Student: The target is single-stranded DNA-binding protein from Chloroflexota.

Target sequence: MPSLNRVQLIGRLGRAPERRFTPSGKPYAIFSLAVDRRWRSPQGELRQTTDWFTIEAYGRLGEICEQYLSKGRLVYIEGRLRVYTVEGEGQRRRVVRIVARDMQMLDRPPEEEPAELAEEEEPLEETPPPEDAAETA

Starting antibody Fv: VH: QLQLQESGPGLVKPSETLTLTCTVSGGSISNGPNSWVWIRQPPGKGLEWIGHILSTGNPKYNPSLKSRVTVSVDTSKNQFSLKLNSVAATDTALYYCAREENPWDKLAIDIWGQGTLVTVSS VL: QSALTQPASVSGSPGQSITISCTGTSSDVVNLNYVSWYQQHPGKAPELMIYKVSKRPSGVSDRFSGSKSGNTASLTISGLQAEDEADYYCSSLTRKGDYVFGGGTKLTVL

A model of the two together, with the target as the first chain:
């Protein structure tokens, strides 16, 4: 039965990773990744927007992310999409996270401050991911 | 062997800022995946976590103190520091610095300083 | 006050076993898989006795053991000795990674 769920991103952290815990007590690192998209308008003007992705990293990879990553670092992330439902205040919504399998730092530690991000960073979801995934062993 | 020592004033006036420094000896503050922790204990009372910081400068704070607290690290001096703004009598306590070993595996505060008493008084 | 509740005091006679409880106010808030226990003698800094519910650091007597059941972690001290008279604190982490301590338990050896 064929299936594929893979994501590859290059972007910059919006803030330092946070360490959080699943209901069973497993630690994970969570952070947002700003991915810029640039294009020219039909009139030739250069346009840019920023897409924000929420990254989860478990186990040794999570430890490395928390220890070495900080605001503005440029990283490569490879992983898979995780989708779950959050219920609250009479509403249901879907939350999408990227569960990282690999992370590579693409810059040296910053010698100068990163460029200011174009769009406001989304708040991280407070509700922890479901415990039923066993991809961290 | 890793050792921690608090330093700072023993007396602070109300509404002023308390600043404490913890000096780490017998090892580098940047070694390993450790958190560097501040904890306080009012006289005759229990322990209260204030916050912690990683050597990379990533802090986390007790939500009840977050508006007044800053924790920082200076890896070149092998020190980390606590700043608590707008102190009141209720901030009188014995202040400890400590090390949380390997928060991804052990989550244990295994090394504590001796503590330094800070009194908030006019 | 705390998300972790401990009895204010417990007592026992030399040679007996005693248990100190640490109960979370909600399993959704407090991570009982990462409960630690600290012993504090008067005038001294706390000392780590148990971490991750049941693990002992090197140098801690095997008279000290930890466990959990449901929403309660327990520290058990067997073969009670006079030097065990101290204050005992449990601690854990919330799901957001906030460190919390119980209110403390004074152990008296009769």
């Amino acid at each position: 039965m064929p299936s594929l769920n893979r994501v590859q991103l290059i972007g910059r952290l919006g803030r330092a990773p946070e360490r959080r815990f699943t209901p069973s007590g497993k630690p994970y690192a969570i952070f947002s990744l700003a991915v810029d998209r640039r294009w020219r308008s039909p009139q030739g003007e250069l346009r840019q927007t920023t897409d924000w992705f929420t990254i989860e990293a478990y186990g040794r990879l999570g430890e490395i992310c928390e220890q070495y990553l900080s605001k503005g670092r440029l990283v490569y992330i490879e992983g898979r999409l995780r989708v779950y439902t959050v219920e609250g205040e009479g509403q249901r919504r879907r939350v999408v996270r990227i569960v990282a399998r690999d992370m590579q730092m693409l810059d040296r530690p910053p010698e100068e401050e990163p460029a200011e991000l174009a769009e406001e960073e989304e708040p991280l979801e407070e509700t922890p991911p479901p415990e039923d995934a066993a991809e961290t062993a | 062997q890793l050792q921690l020592q608090e330093s700072g004033p023993g007396l602070v006036k109300p509404s002023e800022t308390l600043t404490l420094t913890c000096t780490v000896s017998g090892g580098s503050i940047s070694n390993g995946p450790n958190s560097w922790v501040w904890i306080r204990q009012p006289p005759g009372k229990g322990l209260e976590w204030i916050g912690h910081i990683l050597s990379t400068g990533n802090p986390k704070y007790n939500p009840s103190l977050k508006s007044r607290v800053t924790v920082s690290v200076d890896t070149s001096k092998n020190q980390f520091s606590l700043k608590l703004n707008s102190v009141a009598a209720t901030d009188t306590a014995l202040y400890y610095c400590a090390r949380e070993e390997n928060p991804w595996d052990k989550l244990a505060i295994d090394i504590w300083g001796q503590g330094t008493l800070v009194t908030v008084s006019s | 006050q705390s998300a972790l509740t401990q009895p204010a005091s417990v007592s026992g006679s030399p040679g007996q076993s005693i248990t100190i409880s640490c109960t979370g106010t909600s399993s959704d808030v407090v991570n009982l898989n990462y409960v630690s226990w600290y012993q504090q003698h008067p005038g001294k800094a706390p000392e780590l006795m148990i971490y991750k519910v049941s693990k002992r650091p090197s140098g801690v007597s095997d008279r000290f053991s930890g466990s959990k059941s449901g929403n309660t972690a327990s520290l058990t001290i067997s073969g009670l000795q006079a030097e065990d008279e101290a204050d005992y604190y449990c601690s854990s982490l919330t799901r957001k990674g906030d460190y919390v301590f119980g209110g403390g338990t004074k152990l008296t050896v009769l």

Tutor: Every structure here is a computed model, and every binding outcome is a prediction rather than a measurement.

Student: Numbering each chain sequentially, with H: and L: for the antibody and no prefix for the target, imagine a mutant with H:N31S, H:P33K and L:L93Y. How does its affinity compare?

Tutor: It is predicted to be higher, and this becomes the working design. H:P33 only grazes E63 and Q67 on a target helix, whereas lysine lies against E63 and forms a salt bridge. H:31 has no steady contact either way, and L:93 meets F21 as either residue. The charge pair plausibly helps, but the three substitutions aren't separated.

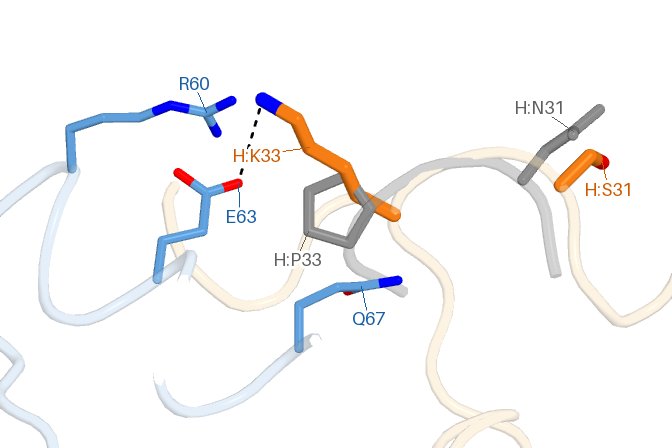
H:P33K and H:N31S near R60, E63 and Q67, with old side chains gray, new ones orange and target residues blue. Dashes in these pictures mark polar contacts in a single prediction; the text follows the consensus of the predictions, so the two can differ.

Student: Is the H:N102P mutant a weaker or stronger partner?

Tutor: Far weaker, by prediction. H:N102 in CDR-H3 only brushes E63, yet with proline there is no reliable binding pose. Proline restricts the backbone and lacks an amide hydrogen, so it may distort the loop. The asparagine stays.

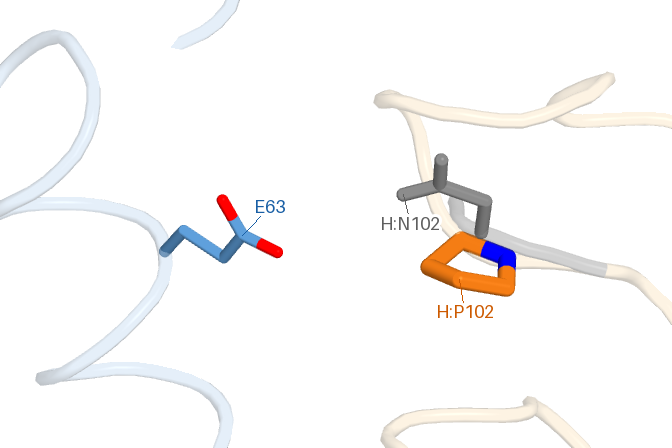
H:N102P near E63, with the mutant laid onto the earlier pose.

Student: What would you expect H:N58W to do to binding?

Tutor: Probably weaken it, so it is dropped. H:N58 in CDR-H2 rests on A16. With tryptophan the antibody docks differently: the ring meets Y68, R73, M105, D107, R108 and P109, and there is a hydrogen bond to the D107 backbone. The bulky ring may not fit the original arrangement.

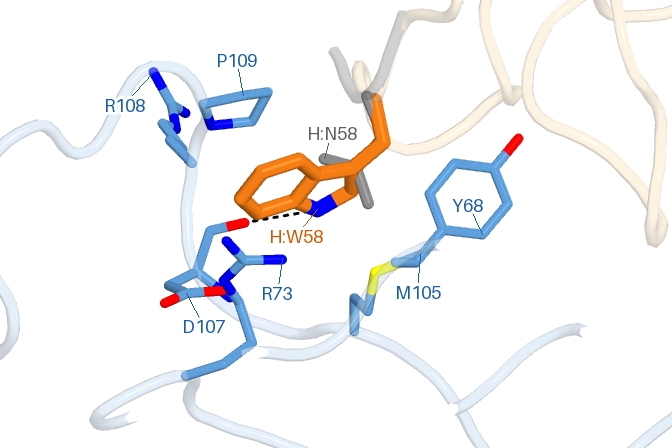
H:N58W among Y68, R73, M105, D107, R108 and P109, with the old binder laid onto the new pose.

Student: Suppose only L:G97K differs from the working design. How does affinity compare?

Tutor: It is predicted to be much lower, so glycine stays. L:G97 in CDR-L3 skims R19 and F21. Lysine makes a salt bridge with E18 but sits near the positive R20. Meanwhile L:R95 loses its backbone hydrogen bond with F21, and L:K96 its salt bridge with E126. Fitting a side chain here seems to disturb the neighbors.

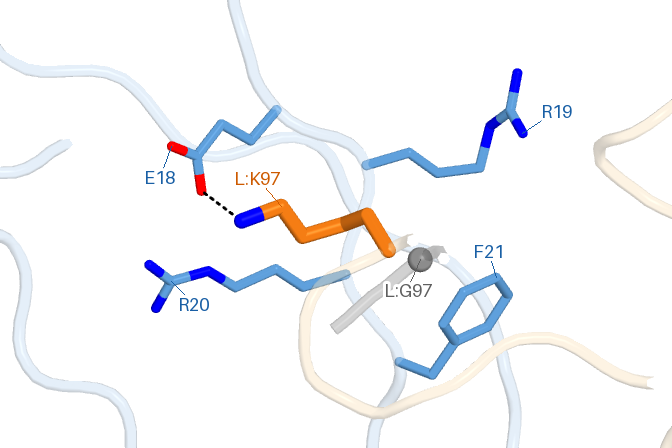
L:G97K beside E18, R19, R20 and F21.

Student: Do H:K33N, H:N58L and H:W104Y together make a weaker or stronger partner?

Tutor: A far weaker one in the model, and none is kept. In the working design, H:K33 pairs with E63 and H:N58 touches A16. H:W104 nestles among R19, P27, Y28, A29, G62, E63 and E66, hydrogen bonding to E66. The mutant can't be placed with confidence, so its contacts can't tell us which substitution is responsible.

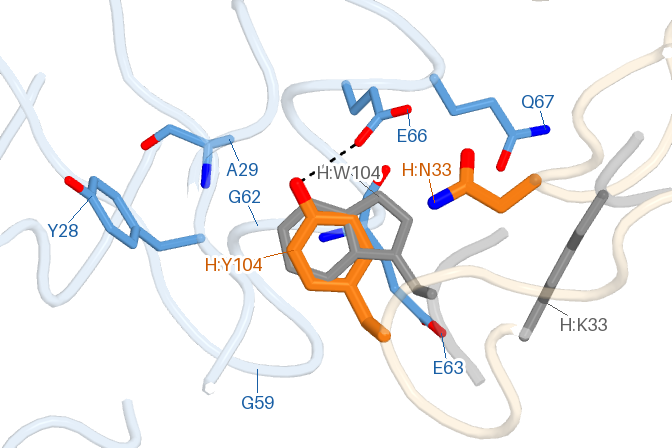
H:W104Y and H:K33N with Y28, A29, G62, E63, E66 and Q67.

Student: What should H:G32R with L:Y99R do to binding?

Tutor: They are expected to strengthen it, and both join the working design. H:G32 in CDR-H1 hardly reaches Q67, while arginine lies along Q67 and Y68 and hydrogen bonds to the Q67 backbone. L:99 has no steady contact before or after. The added reach toward the helix is a likely reason, though an indirect contribution from L:R99 is possible.

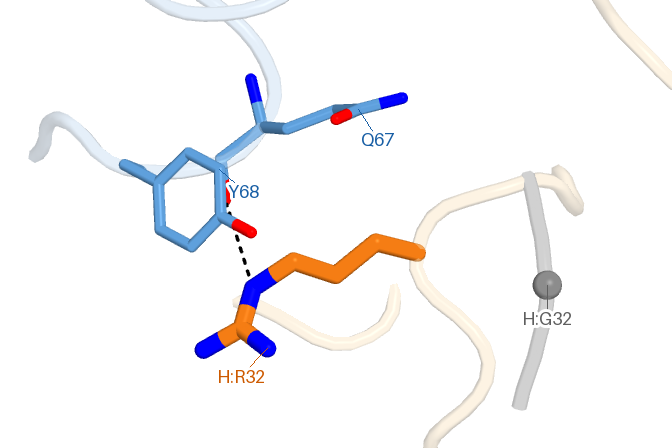
H:G32R beside Q67 and Y68, with the old binder laid onto the new pose.

Student: Picture a mutant with H:K60N and L:Y93Q. Where does its affinity fall?

Tutor: Far below the working design's, as computed, so neither carries forward. H:K60 has a glancing contact with E18 that asparagine lacks, and L:Q93 still rests on F21. Losing a positive charge near E18, or placing a polar amide against F21, could hurt, but these modest contact changes don't explain so large a drop.

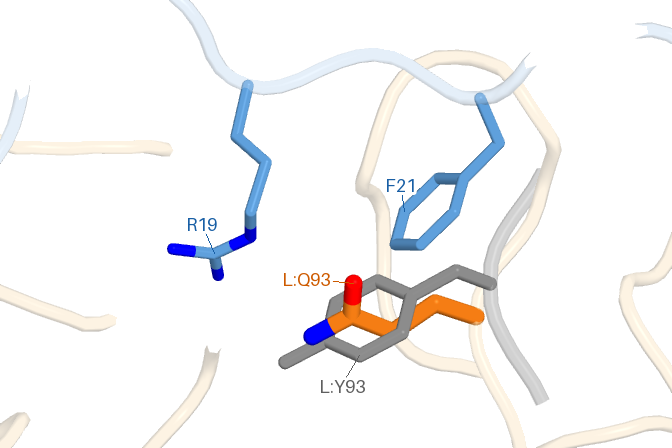
L:Y93Q beside R19 and F21.

Student: Is H:P103N weaker or stronger?

Tutor: Much weaker, the prediction says, so proline stays. H:P103 sits against R19, whereas asparagine merely grazes W39 in a shifted pose. H:R32 loses its hold on Q67, and H:N58 loses a hydrogen bond to the P17 backbone. Proline's rigidity may keep CDR-H3 in a shape that lets the other loops seat.

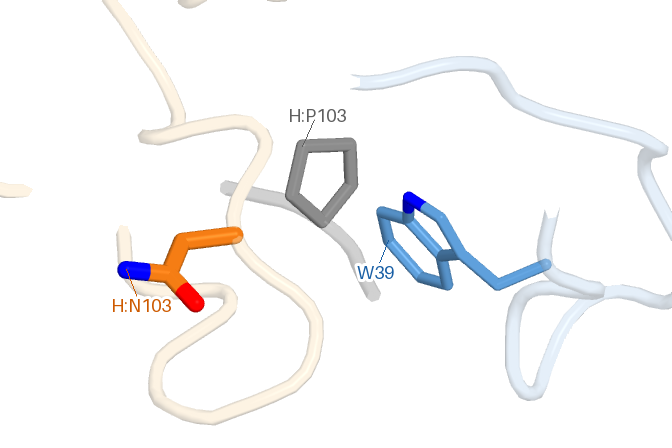
H:P103N near W39, with the old binder laid onto the new pose.

Student: What does L:Y93S do to binding, if anything?

Tutor: Probably nothing, according to the model, and the working design keeps tyrosine. Serine also contacts F21, so a ring seems unnecessary here. That suggests the drop with H:K60N and L:Y93Q involves something beyond losing the aromatic side chain.

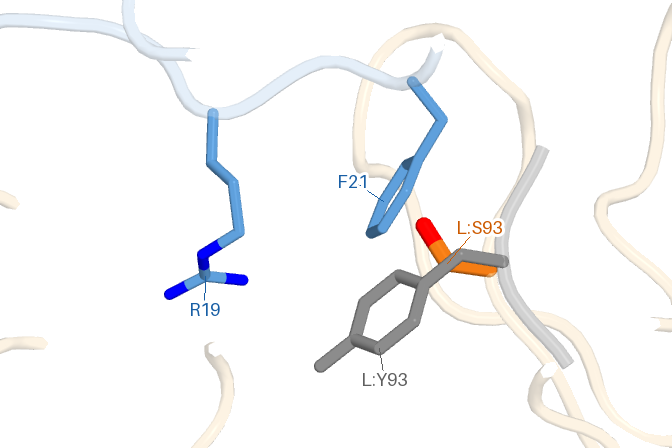
L:Y93S beside R19 and F21.

Student: Imagine H:W104H, L:N33Y and L:K96Y together. How does affinity compare?

Tutor: Predicted affinity is roughly unchanged, and none is adopted. Histidine covers less of the target than tryptophan but still meets P27, E63 and E66, with hydrogen bonds to both glutamates. L:33 trades its hydrogen bond to the S24 backbone for contact with G25. L:96 gives up the E126 salt bridge and only skims R19 and R20.

Elsewhere, H:R32 loses its Q67 hydrogen bond, H:L54 leaves E66, and L:R95 leaves P23. Histidine may preserve tryptophan's role as a ring with an NH donor, but the contacts don't explain why the other losses cost so little.

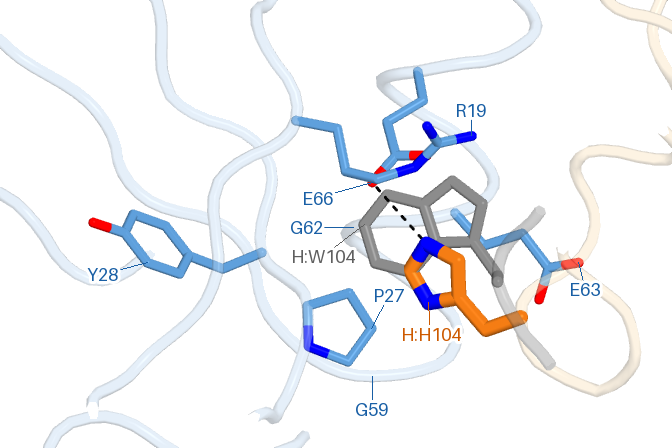
H:W104H among R19, P27, Y28, G62, E63 and E66.

Student: Is a mutant with H:P103D, H:L107Y and L:R95W a weaker or stronger partner?

Tutor: Far weaker, it appears from the model, so all are dropped. H:103 leaves R19 and puts a negative charge near E63. H:107 moves from F21 to hydrogen bond with R19 and E66. L:W95 keeps the backbone bond with F21 but exchanges P23 for E126, T127 and P128. H:N102 and L:Y93 gain contacts, while H:R32 loses Q67. Losing the proline is a reasonable suspect, given H:P103N, and charge repulsion may add to it.

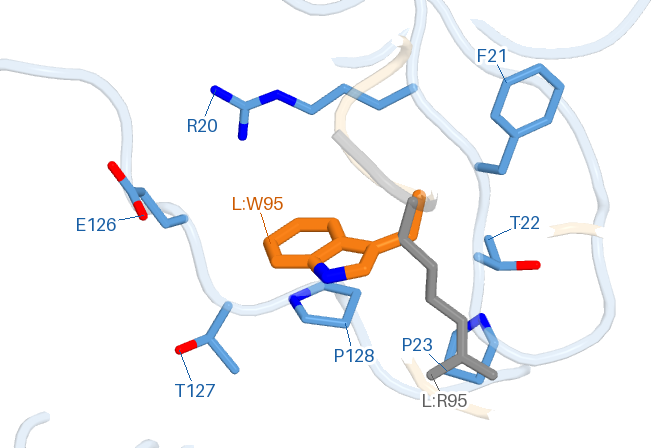
L:R95W with F21, P23, E126, T127 and P128.

Student: What would you expect from H:S35L with L:N33Y?

Tutor: Probably no change in modeled binding, so the working design stands. H:S35 has no steady contact, and leucine just reaches R19. In CDR-L1, L:Y33 lies against S24 and G25 instead of hydrogen bonding to the S24 backbone, perhaps an even trade.

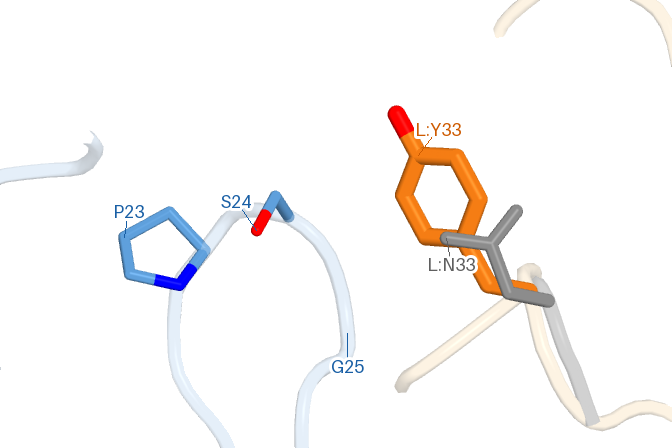
L:N33Y beside P23, S24 and G25.

Student: How would affinity compare with H:W104K, H:L107W and L:N33L?

Tutor: It is predicted to be much lower, and none is retained. Lysine holds none of H:W104's contacts, despite the glutamates at that site. H:W107 still meets F21, L:L33 trades the S24 hydrogen bond for contact with G25, and L:N31 loses G25. A flexible, charged chain probably can't replace a flat ring between strand and helix, though the other substitutions may contribute.

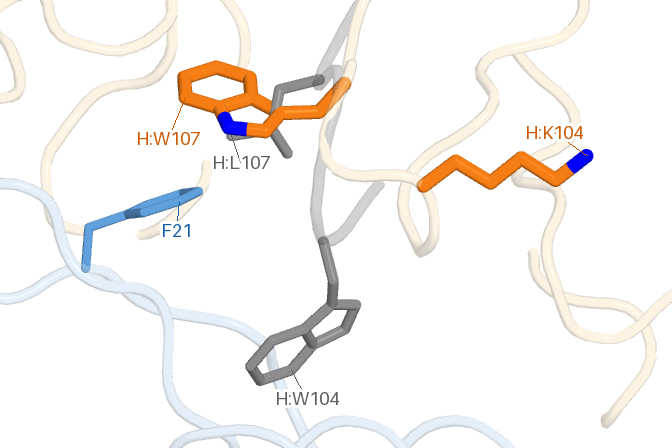
H:W104K and H:L107W with F21, the old binder laid onto the new pose.

Student: Is H:W104D with L:Y34K weaker or stronger?

Tutor: Far weaker by prediction, so both aromatics stay. Aspartate has no steady contact where tryptophan has a broad one, and its charge seems ill suited to E63 and E66. L:Y34 rests on G25 and P27, whereas lysine only brushes G25. With both rings removed together, the blame can't be divided.

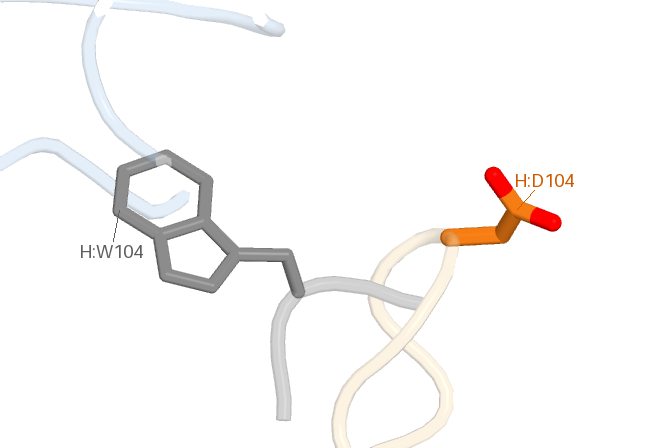
H:W104D, with the old binder laid onto the new pose and no target residue close enough to draw.

Student: What should H:N58M, H:W104T and L:T94R do to binding?

Tutor: They are expected to weaken it greatly, and are set aside. H:M58 touches R15, A16 and E18 but lacks asparagine's bond to the P17 backbone. H:T104 keeps P27 and E63 and hydrogen bonds to the latter, yet loses the rest of tryptophan's site, including E66. L:94 grazes F21 either way. A new salt bridge from H:K60 to E18 and a backbone hydrogen bond from H:N102 to R19 don't compensate. Threonine may simply fill too little space.

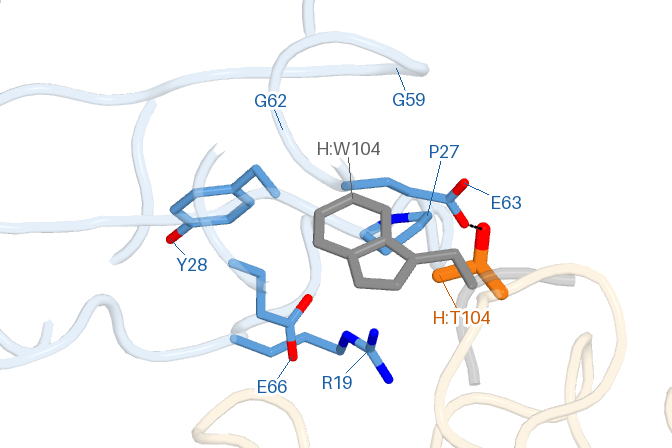
H:W104T among R19, P27, Y28, G62, E63 and E66.

Student: Imagine H:S31N alone. How does affinity compare?

Tutor: It is predicted to be higher, so this becomes the working design. Neither residue contacts the target steadily, which leaves the gain unexplained. The substitution restores the starting asparagine, suggesting that the first mutant owes its improvement to its other substitutions.

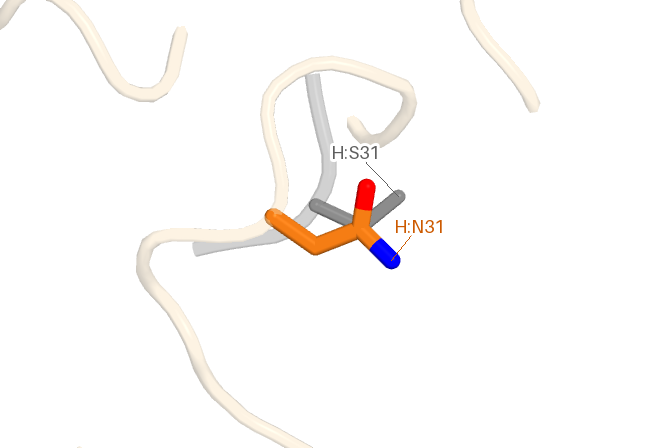
H:S31N, with no target residue close enough to draw.

Student: Do L:N31T, L:Y34D and L:G97T make a weaker or stronger partner?

Tutor: A much weaker one in the model, so none is kept. L:31 shifts from F21 to P23 while keeping G25. L:Y34 now lies against F21 and P27, and aspartate loses both. L:T97 adds contact with R19 and F21 and a hydrogen bond to the R19 backbone.

In the heavy chain, H:P103 gains contact with R19 as H:L107 loses it, H:T56 leaves Y68, H:W104 loses a backbone hydrogen bond to E63, and H:K33 nears the positive R60. Replacing a ring with a charge beside a nonpolar patch is a plausible cause, though it isn't isolated.

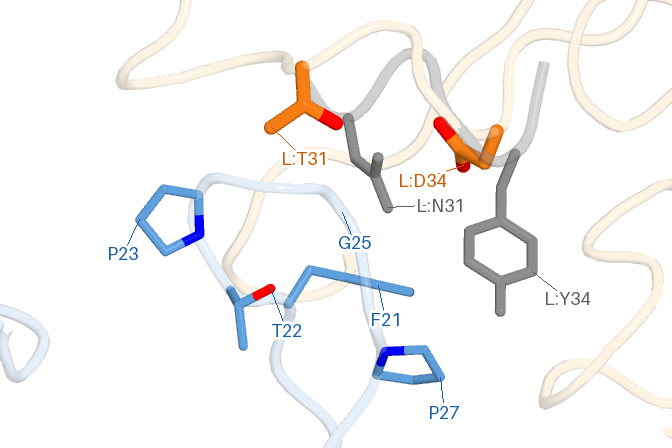
L:N31T and L:Y34D with F21, T22, P23, G25 and P27.

Student: Which design is best overall?

Tutor: The one carrying H:G32R, H:P33K, L:L93Y and L:Y99R. It is predicted to bind far better than the start, with a confidently modeled interface.

Final sequence: VH: QLQLQESGPGLVKPSETLTLTCTVSGGSISNRKNSWVWIRQPPGKGLEWIGHILSTGNPKYNPSLKSRVTVSVDTSKNQFSLKLNSVAATDTALYYCAREENPWDKLAIDIWGQGTLVTVSS VL: QSALTQPASVSGSPGQSITISCTGTSSDVVNLNYVSWYQQHPGKAPELMIYKVSKRPSGVSDRFSGSKSGNTASLTISGLQAEDEADYYCSSYTRKGDRVFGGGTKLTVL

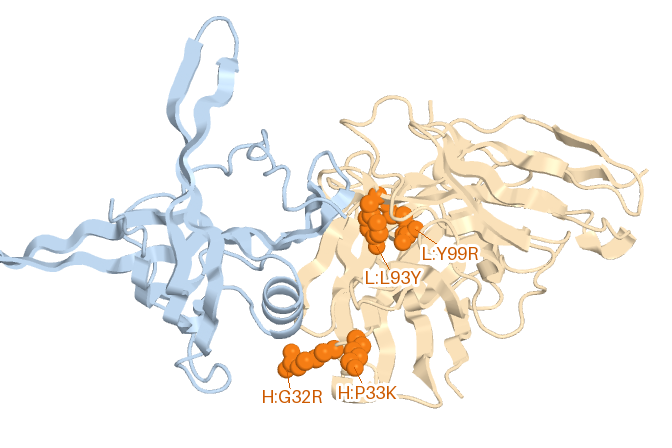
The whole final complex, with the target pale blue, the binder pale orange and side chains that differ from the start as orange spheres.

Student: So what does this target want from a binder?

Tutor: The predictions favor a hydrogen-bonding ring at H:104, between the strand around P27 and the helix bearing E63 and E66. Tryptophan makes the broadest contact, and histidine is tolerated in one combination. Along that helix they favor a long hydrogen-bond donor, H:R32, reaching Q67 and Y68, supported by H:L54 and H:T56. H:K33 accompanies a gain, though its salt bridge isn't among the final contacts. A compact amide at H:58 suits A16 and the P17 backbone.

Around F21 they favor nonpolar or aromatic surface from H:L107 and L:Y34, alongside L:N31 and the backbone bond from L:R95. L:K96 pairs with E126, but it appears more replaceable, as do L:33 and L:93.

They disfavor proline at H:102, losing proline at H:103, lysine in place of glycine at L:97, and tryptophan at H:58. Mutants with tyrosine, threonine or a charge at H:104, or a charge at L:34, also fare poorly, always alongside other substitutions. Overall, the predictions favor adding reach at the edge of the interface while preserving loop shape and the aromatic center.